Interviewer: The target is a Cupin 2 conserved barrel domain protein from Desulfocurvibacter africanus.

Target sequence: MSESQEKASSRPGPSRKIVVLEDSFRVTEMTLPPGGEVRPHRHTWMTDVFYGLAGELLLKVEGQEAFRLACGASAEVRPGLLHGARNVGADEGRFLLVQHGGRYDFVEPSEDMAE

Starting nanobody, numbered sequentially like the target: QVQLQESGGGLVQAGGSLRLSCAASGGTFSKYAFAWFRQAPGKAREFAAGIRRSGSSTDYEDSVKGRFTISRDNAKNTMYLQMNSLKPEDTAVYYCAAVLGAGSGQFVEEYEFSYWGKGTQVTVSS

Predicted complex (target, then binder):
Amino acid sequence: MSESQEKASSRPGPSRKIVVLEDSFRVTEMTLPPGGEVRPHRHTWMTDVFYGLAGELLLKVEGQEAFRLACGASAEVRPGLLHGARNVGADEGRFLLVQHGGRYDFVEPSEDMAE
Amino acid sequence: QVQLQESGGGLVQAGGSLRLSCAASGGTFSKYAFAWFRQAPGKAREFAAGIRRSGSSTDYEDSVKGRFTISRDNAKNTMYLQMNSLKPEDTAVYYCAAVLGAGSGQFVEEYEFSYWGKGTQVTVSS
């Protein structure tokens, strides 16, 4: 059984290389080290498009089966859906992230419940 | 969509104090995190101070810790930066920045914020 929910904050996060950064359209090359994670979050306005570049990446989207984002594979996450990603391989994982359709935000479940 | 307007900049003597305001309109203020960035002449724009939605979680760049205080007044839809013990090296254009939610990483990079004011000039003379 995975410990990801209990220890998500301790997993290394992504690094980014900015390709395009505009008000409602962003393209970044994302890198996740082995065991790395993009923590569960949602975007209020943006649609995320994931395009696999390298490594063994697992994309989890609320209400959907986990999706292996292999090199050349792609997946779309519509606004409002909770999603995250994890590098389940032994090598560096890389993907292209295209975000469009609105302003950038990053809403985590714990931040929504802050006191 | 939120719109941000800075005010309170100006000329001040070293050792003095200044309070910057960032008025926000067009959104639910309490759902946003805010930050101040500053850009000195000839330098990249850099993080100075940030405040999360609750107001109790704040971050400061090392060179301003103990001198600058970020705060927010949700009733007035306004974020503030109280700047004390000002030094000539604090001279910069100060920008208010906002993002809905908490951002995706350390809360200190420009790409984590999606709304920006036009900036207000702070000049500290010796």
């Amino acid at each position: 059984m995975s410990e990801s929910q209990e220890k998500a904050s301790s997993r290394p996060g992504p690094s980014r290389k900015i390709v395009v950064l505009e008000d409602s359209f962003r393209v970044t090359e994302m890198t996740l080290p082995p065991g790395g994670e993009v923590r569960p979050h949602r975007h209020t306005w943006m649609t995320d498009v994931f395009y696999g570049l390298a490594g063994e990446l697992l994309l989890k989207v609320e209400g959907q089966e986990a999706f292996r984002l292999a090199c050349g594979a792609s997946a779309e996450v519509r606004p409002g859906l909770l999603h995250g990603a994890r590098n389940v391989g032994a090598d560096e994982g890389r993907f292209l992230l295209v975000q469009h359709g609105g302003r950038y935000d990053f809403v985590e479940p714990s931040e929504d419940m802050a006191e | 969509q939120v719109q941000l307007q800075e005010s309170g900049g100006g000329l001040v003597q070293a050792g003095g104090s200044l309070r910057l305001s960032c008025a926000a309109s067009g959104g639910t203020f309490s759902k946003y995190a805010f930050a101040w960035f500053r850009q000195a002449p000839g330098k990249a724009r850099e993080f100075a101070a940030g405040i999360r939605r609750s107001g109790s979680s704040t971050d400061y760049e090392d060179s301003v810790k103990g001198r600058f205080t970020i705060s927010r007044d949700n009733a007035k839809n306004t974020m503030y930066l109280q700047m004390n013990s000002l030094k000539p090296e604090d001279t910069a254009v100060y920008y208010c920045a906002a993002v809905l939610g908490a951002g995706s990483g350390q809360f200190v990079e420009e790409y984590e914020f999606s709304y920006w004011g036009k900036g207000t000039q702070v000049t500290v003379s010796s």

Designer: All structures and binding outcomes here are predictions, with no experiments behind them.

Interviewer: Would you expect L100E/S104G/Y115F, in the binder's CDR3 loop, to loosen its hold?

Designer: Yes, the predicted hold loosens, so the starting sequence remains the working design. Neither version docks reliably, leaving no contacts to explain why.

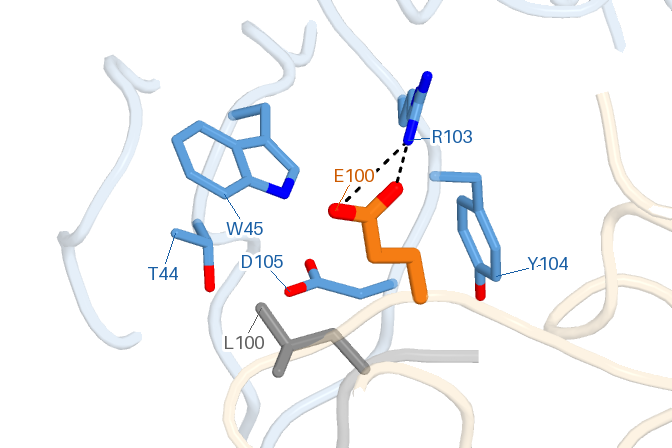
L100E near target W45 and D105, with the old side chain gray, the new orange and target residues blue. Dashes in these pictures mark polar contacts in a single prediction; a bond that most other predictions lack is treated as absent in the text.

Interviewer: Would V99F/L100W be a stronger or weaker candidate?

Designer: Weaker, by prediction, and it is dropped. With these larger aromatics in CDR3, the binder's placement remains uncertain.

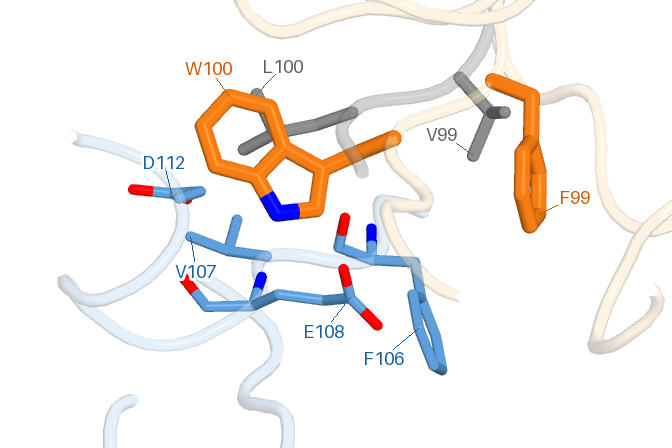
V99F/L100W near target F106 and V107, with the old binder laid onto the new pose.

Interviewer: Explain briefly how Y111I, in CDR3, affects binding.

Designer: It boosts predicted binding and is kept. A defined pose emerges, with I111 against target strand residues I18 and L21 and its backbone hydrogen-bonded to target R26. A compact hydrophobic side chain probably suits this greasy patch.

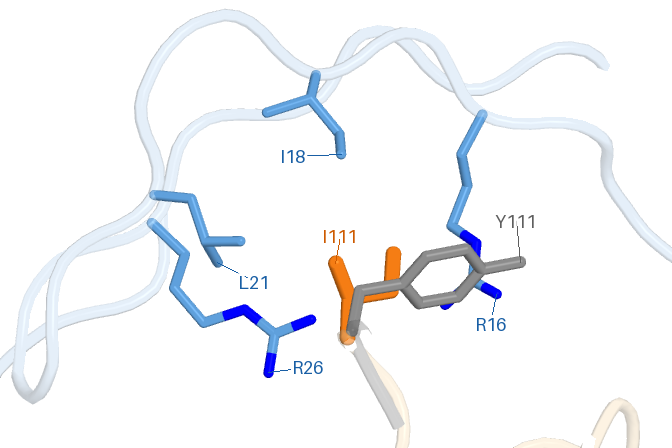
Y111I beside target I18, L21 and R26.

Interviewer: Would you expect G101D/S104T/Y115R to loosen the hold?

Designer: Yes, sharply in the model, so it is discarded. Binder S104 had contacted target R39 and F106, and Y115 lay against target R103; now no reliable pose forms. Arginine facing R103 might be repelled, but no change is isolated.

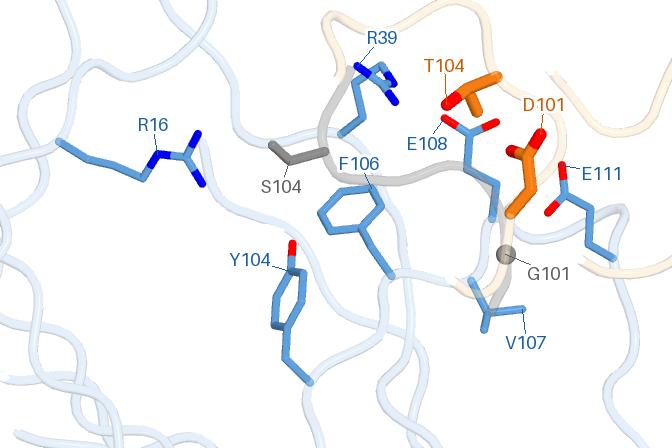
G101D/S104T laid onto the earlier pose, near target R39 and F106.

Interviewer: Is A102I/S104G/Y115H a stronger or weaker candidate?

Designer: Much weaker, as modelled, and it is dropped. Binder A102 had paired backbones with target F106, and docking now becomes uncertain. Isoleucine may crowd that close approach, though the other changes also alter contacting residues.

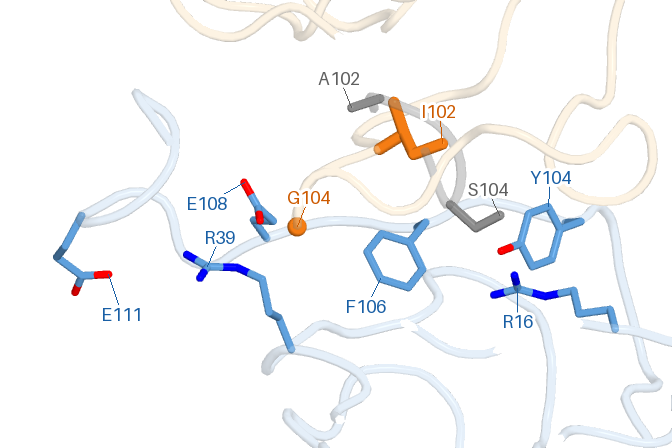
A102I/S104G near target R39 and F106.

Interviewer: How does L100I/G103F/E109D affect binding?

Designer: Predicted binding is about the same, so the working design stands. The pose shifts: I100 keeps leucine's contact with target W45 but loses the backbone bond to F106. Binder F103 only grazes the target, and D109 preserves the salt bridge to target R16. Gains and losses elsewhere may cancel.

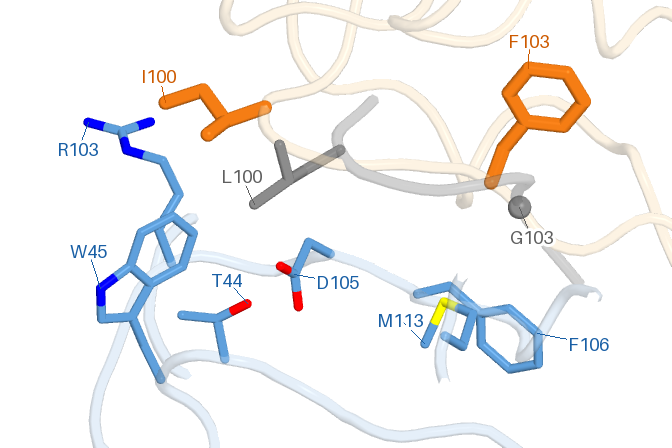
L100I/G103F near target W45, R103 and F106.

Interviewer: Would you expect S57Y/L100R/G105P to loosen the hold?

Designer: No, the predicted hold tightens, and all are kept. R100 retains leucine's contacts with target W45 and F106, adding salt bridges to target D105 and E115 and hydrogen bonds to T44 and the M113 backbone. A long cation plausibly suits these acidic loops. Binder P105 may also help by resting against target R39 and F106, while position 57, in CDR2, makes no lasting contact.

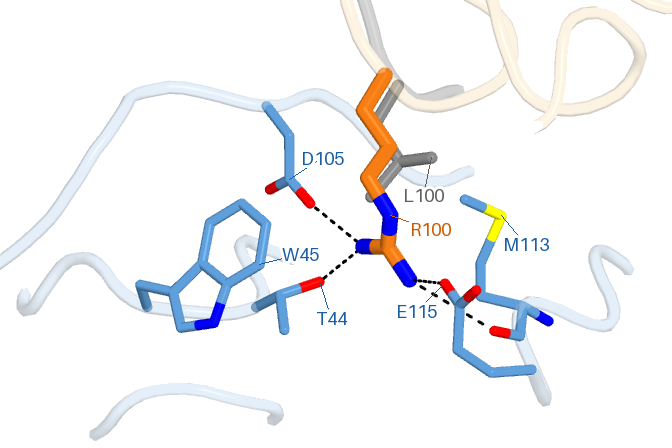
L100R among target W45, D105 and E115.

Interviewer: Would V99N/F107V be stronger or weaker?

Designer: Far weaker, by prediction, so it is rejected. Binder V99 had nestled against target Y104 and D105, and the candidate has no dependable pose. Asparagine may be too polar there, or binder F107, despite lacking steady target contact, may support the loop.

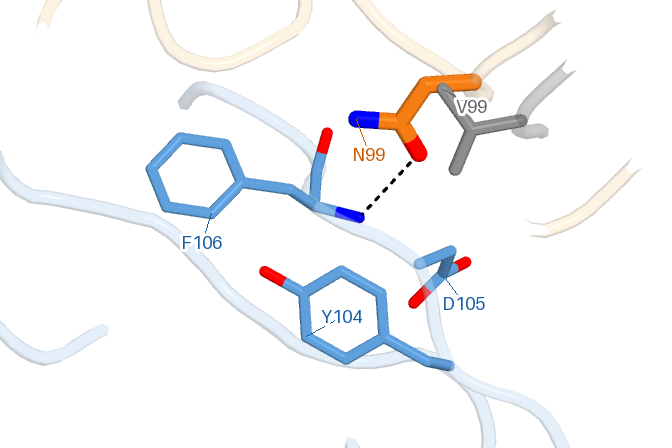
V99N beside target Y104 and D105.

Interviewer: Explain briefly what R100S/S104R/Q106L does to binding.

Designer: It severely erodes predicted binding and is dropped. Docking becomes unreliable, perhaps because serine cannot reach the target acids that R100 bridged. The other changes also replace residues touching target F106 and P14.

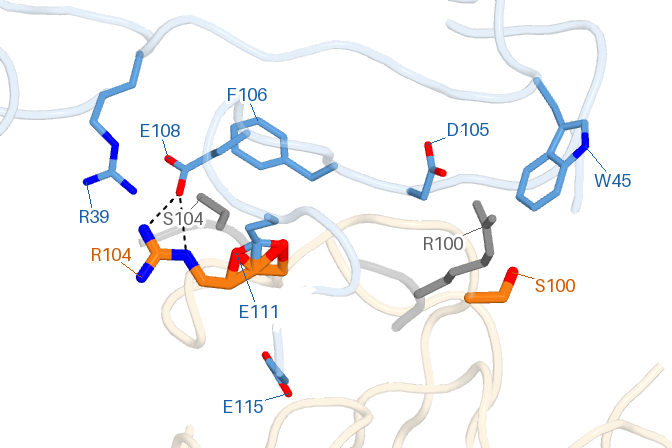
R100S/S104R near target D105, F106 and E115.

Interviewer: Would you expect K31Y/A102Y/I111T to loosen the hold?

Designer: Yes, greatly in the model, and the working design stays. No clear pose survives. K31, in CDR1, had contacted target M113 and A114. Tyrosine at 102 may crowd target F106, and threonine offers less hydrophobic surface to target I18 and L21, but these effects cannot be separated.

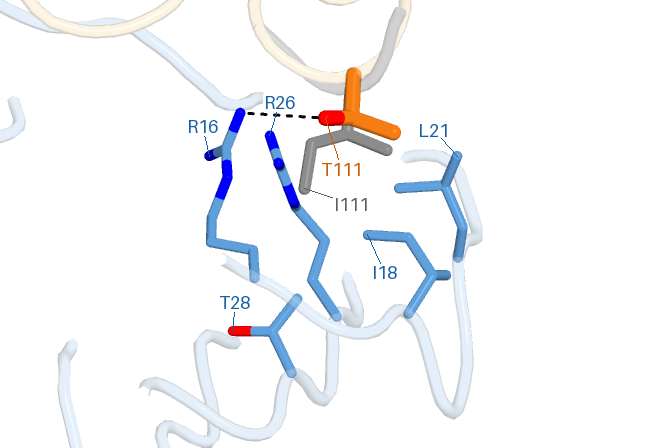
I111T beside target I18 and L21.

Interviewer: Is A102G/P105Q/V108N a stronger or weaker candidate?

Designer: Much stronger, by prediction, and it becomes the working design. Where proline offered only packing, Q105 hydrogen-bonds to the backbone of target E37 and R39. G102 keeps alanine's backbone bonds to target F106 and E111, and binder position 108 still has no steady contact. Glutamine's amide is a plausible contributor, though it is not isolated here.

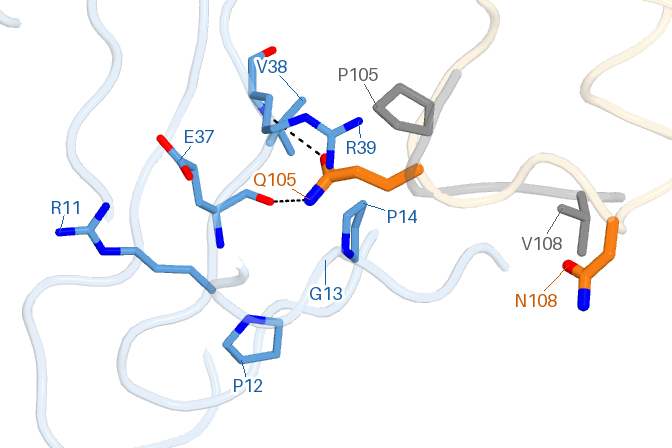
P105Q/V108N with target P14, E37 and R39.

Interviewer: How does G102P affect binding?

Designer: It erodes predicted binding drastically and is rejected. Glycine's backbone had bonded to target F106 and E111; now the binder finds no convincing placement. Proline lacks an amide hydrogen and restricts backbone shape, either of which could break that pairing.

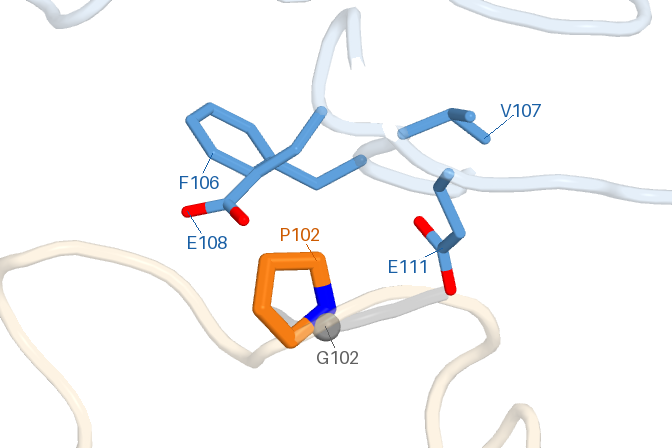
G102P beside target F106 and E111.

Interviewer: Would you expect R53G/G103H/Q106R to loosen the hold?

Designer: Yes, the modelled hold loosens, so none is kept. Removing R53, in CDR2, costs a salt bridge to target E111. H103 touches target F106 without glycine's backbone bond, and R106 brings positive charge near target R16, which is probably unfavorable.

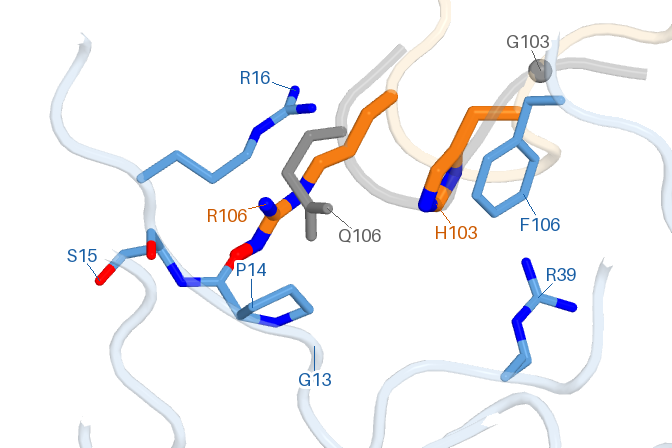
G103H/Q106R near target P14, R16 and F106.

Interviewer: Would Q105Y be stronger or weaker?

Designer: Far weaker in the prediction, so glutamine stays. Tyrosine lies against target G13, P14 and R39 but forfeits the hydrogen bonds to the E37 and R39 backbone. Binder G103 also loses its bond to target F106. Packing apparently cannot replace those polar links.

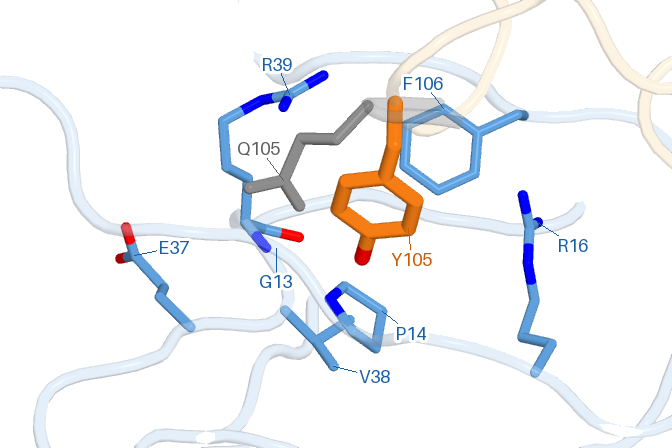
Q105Y near target P14, E37 and R39.

Interviewer: Explain briefly how Q105W/E109Q/Y115E affects binding.

Designer: It erodes predicted binding and is dropped. W105 touches target R39 without glutamine's hydrogen bonds, and neutral Q109 gives up the salt bridge to target R16. The binder's new E115 pairs with target R103, but this and gains elsewhere seem insufficient.

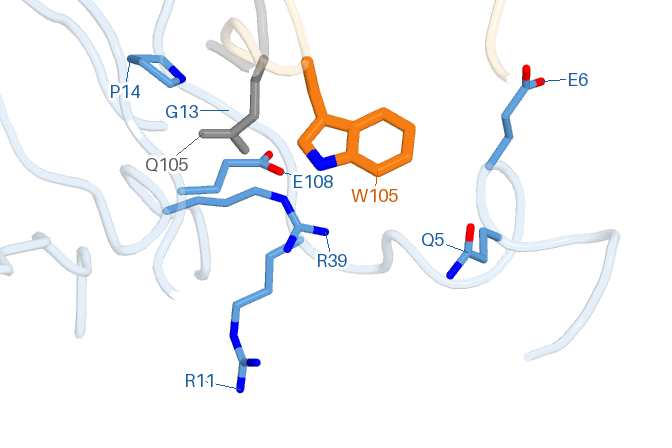
Q105W near target P14 and R39.

Interviewer: Would you expect Y57N/S114T to loosen the hold?

Designer: No, the computed hold tightens, and both are kept. T114 rests against target R103 and Y104, giving up serine's hydrogen bonds, while position 57 still lacks steady contact. Elsewhere, R100 gains a salt bridge to target E115, and Q105 meets target P14. Better packing may help, but the contacts do not settle which change matters.

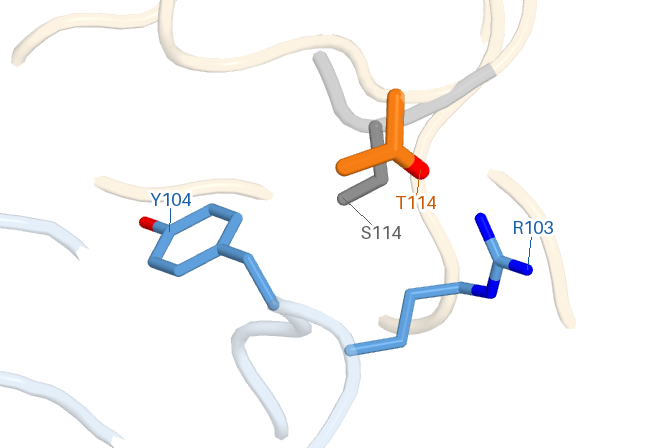
S114T beside target R103 and Y104.

Interviewer: Is R100K/Q106G/I111Y a stronger or weaker candidate?

Designer: Much weaker, as predicted by the model, and it is discarded. Lysine keeps the charge but loses arginine's salt bridges and side-chain hydrogen bonds. G106 lets go of target P14 and R16. Y111 retains isoleucine's contacts, so tyrosine can fit there, and the damage may lie mainly with the other changes.

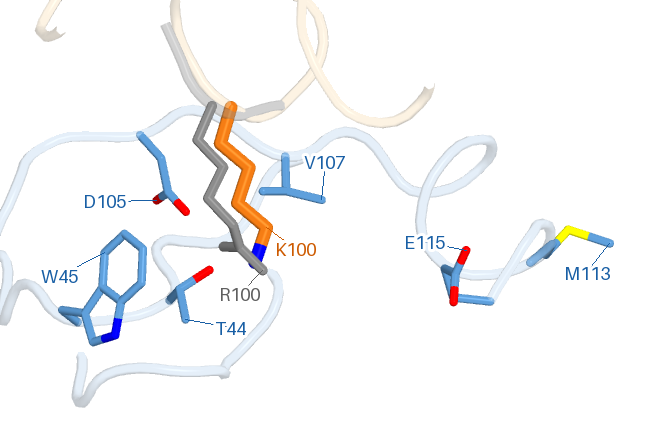
R100K near target W45, D105 and E115.

Interviewer: How does R53A/G102S/G103R affect binding?

Designer: It erodes predicted binding heavily and is rejected. The pose shifts, A53 cannot form the salt bridge to target E111, and binder R103 loses glycine's backbone bond to target F106. New hydrogen bonds from S102 apparently do not compensate.

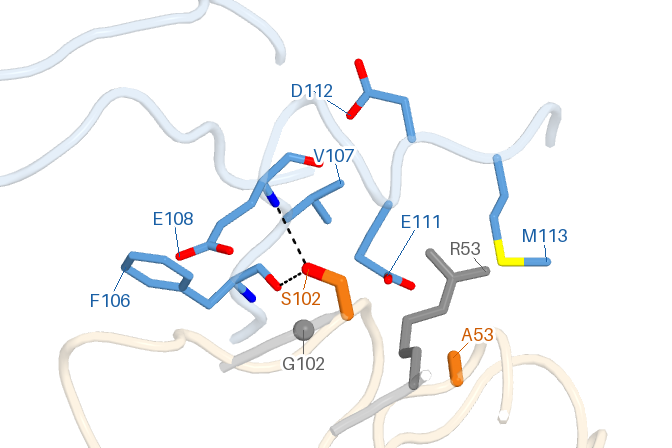
R53A/G102S near target F106, E108 and E111.

Interviewer: Which design is best overall?

Designer: The working design carrying S57N/L100R/A102G/G105Q/V108N/Y111I/S114T. It is predicted to bind far better than the start, with a confidently modelled interface.

Its sequence: QVQLQESGGGLVQAGGSLRLSCAASGGTFSKYAFAWFRQAPGKAREFAAGIRRSGSNTDYEDSVKGRFTISRDNAKNTMYLQMNSLKPEDTAVYYCAAVRGGGSQQFNEEIEFTYWGKGTQVTVSS

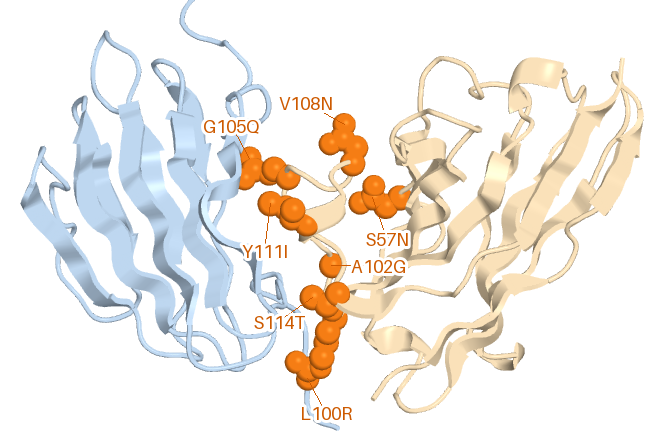
The final complex, with the target pale blue, the binder pale orange and changed side chains as orange spheres.

Interviewer: What does this target want from a binder?

Designer: The predictions favor an interface carried by CDR3. At binder position 100 they favor arginine, which lies against target W45 and reaches the acids D105 and E115. Glycines at 102 and 103 suit backbone pairing with target F106. Glutamines at 105 and 106 hydrogen-bond to the target backbone at E37, R39 and P14.

For packing, they favor hydrophobic I111 against target I18 and L21, with V99, T114 and Y115 around target R103 and Y104. Complementary charges complete the interface: binder R53 meets target E111, while binder E109 and E112 meet target R16.

The clearest things to avoid are proline at binder position 102 and tyrosine at 105, each sharply unfavorable on its own in the predictions. Combined changes suggest, less firmly, avoiding bulk at 102, positive charge near target R16, and the loss of arginine at 53 or 100.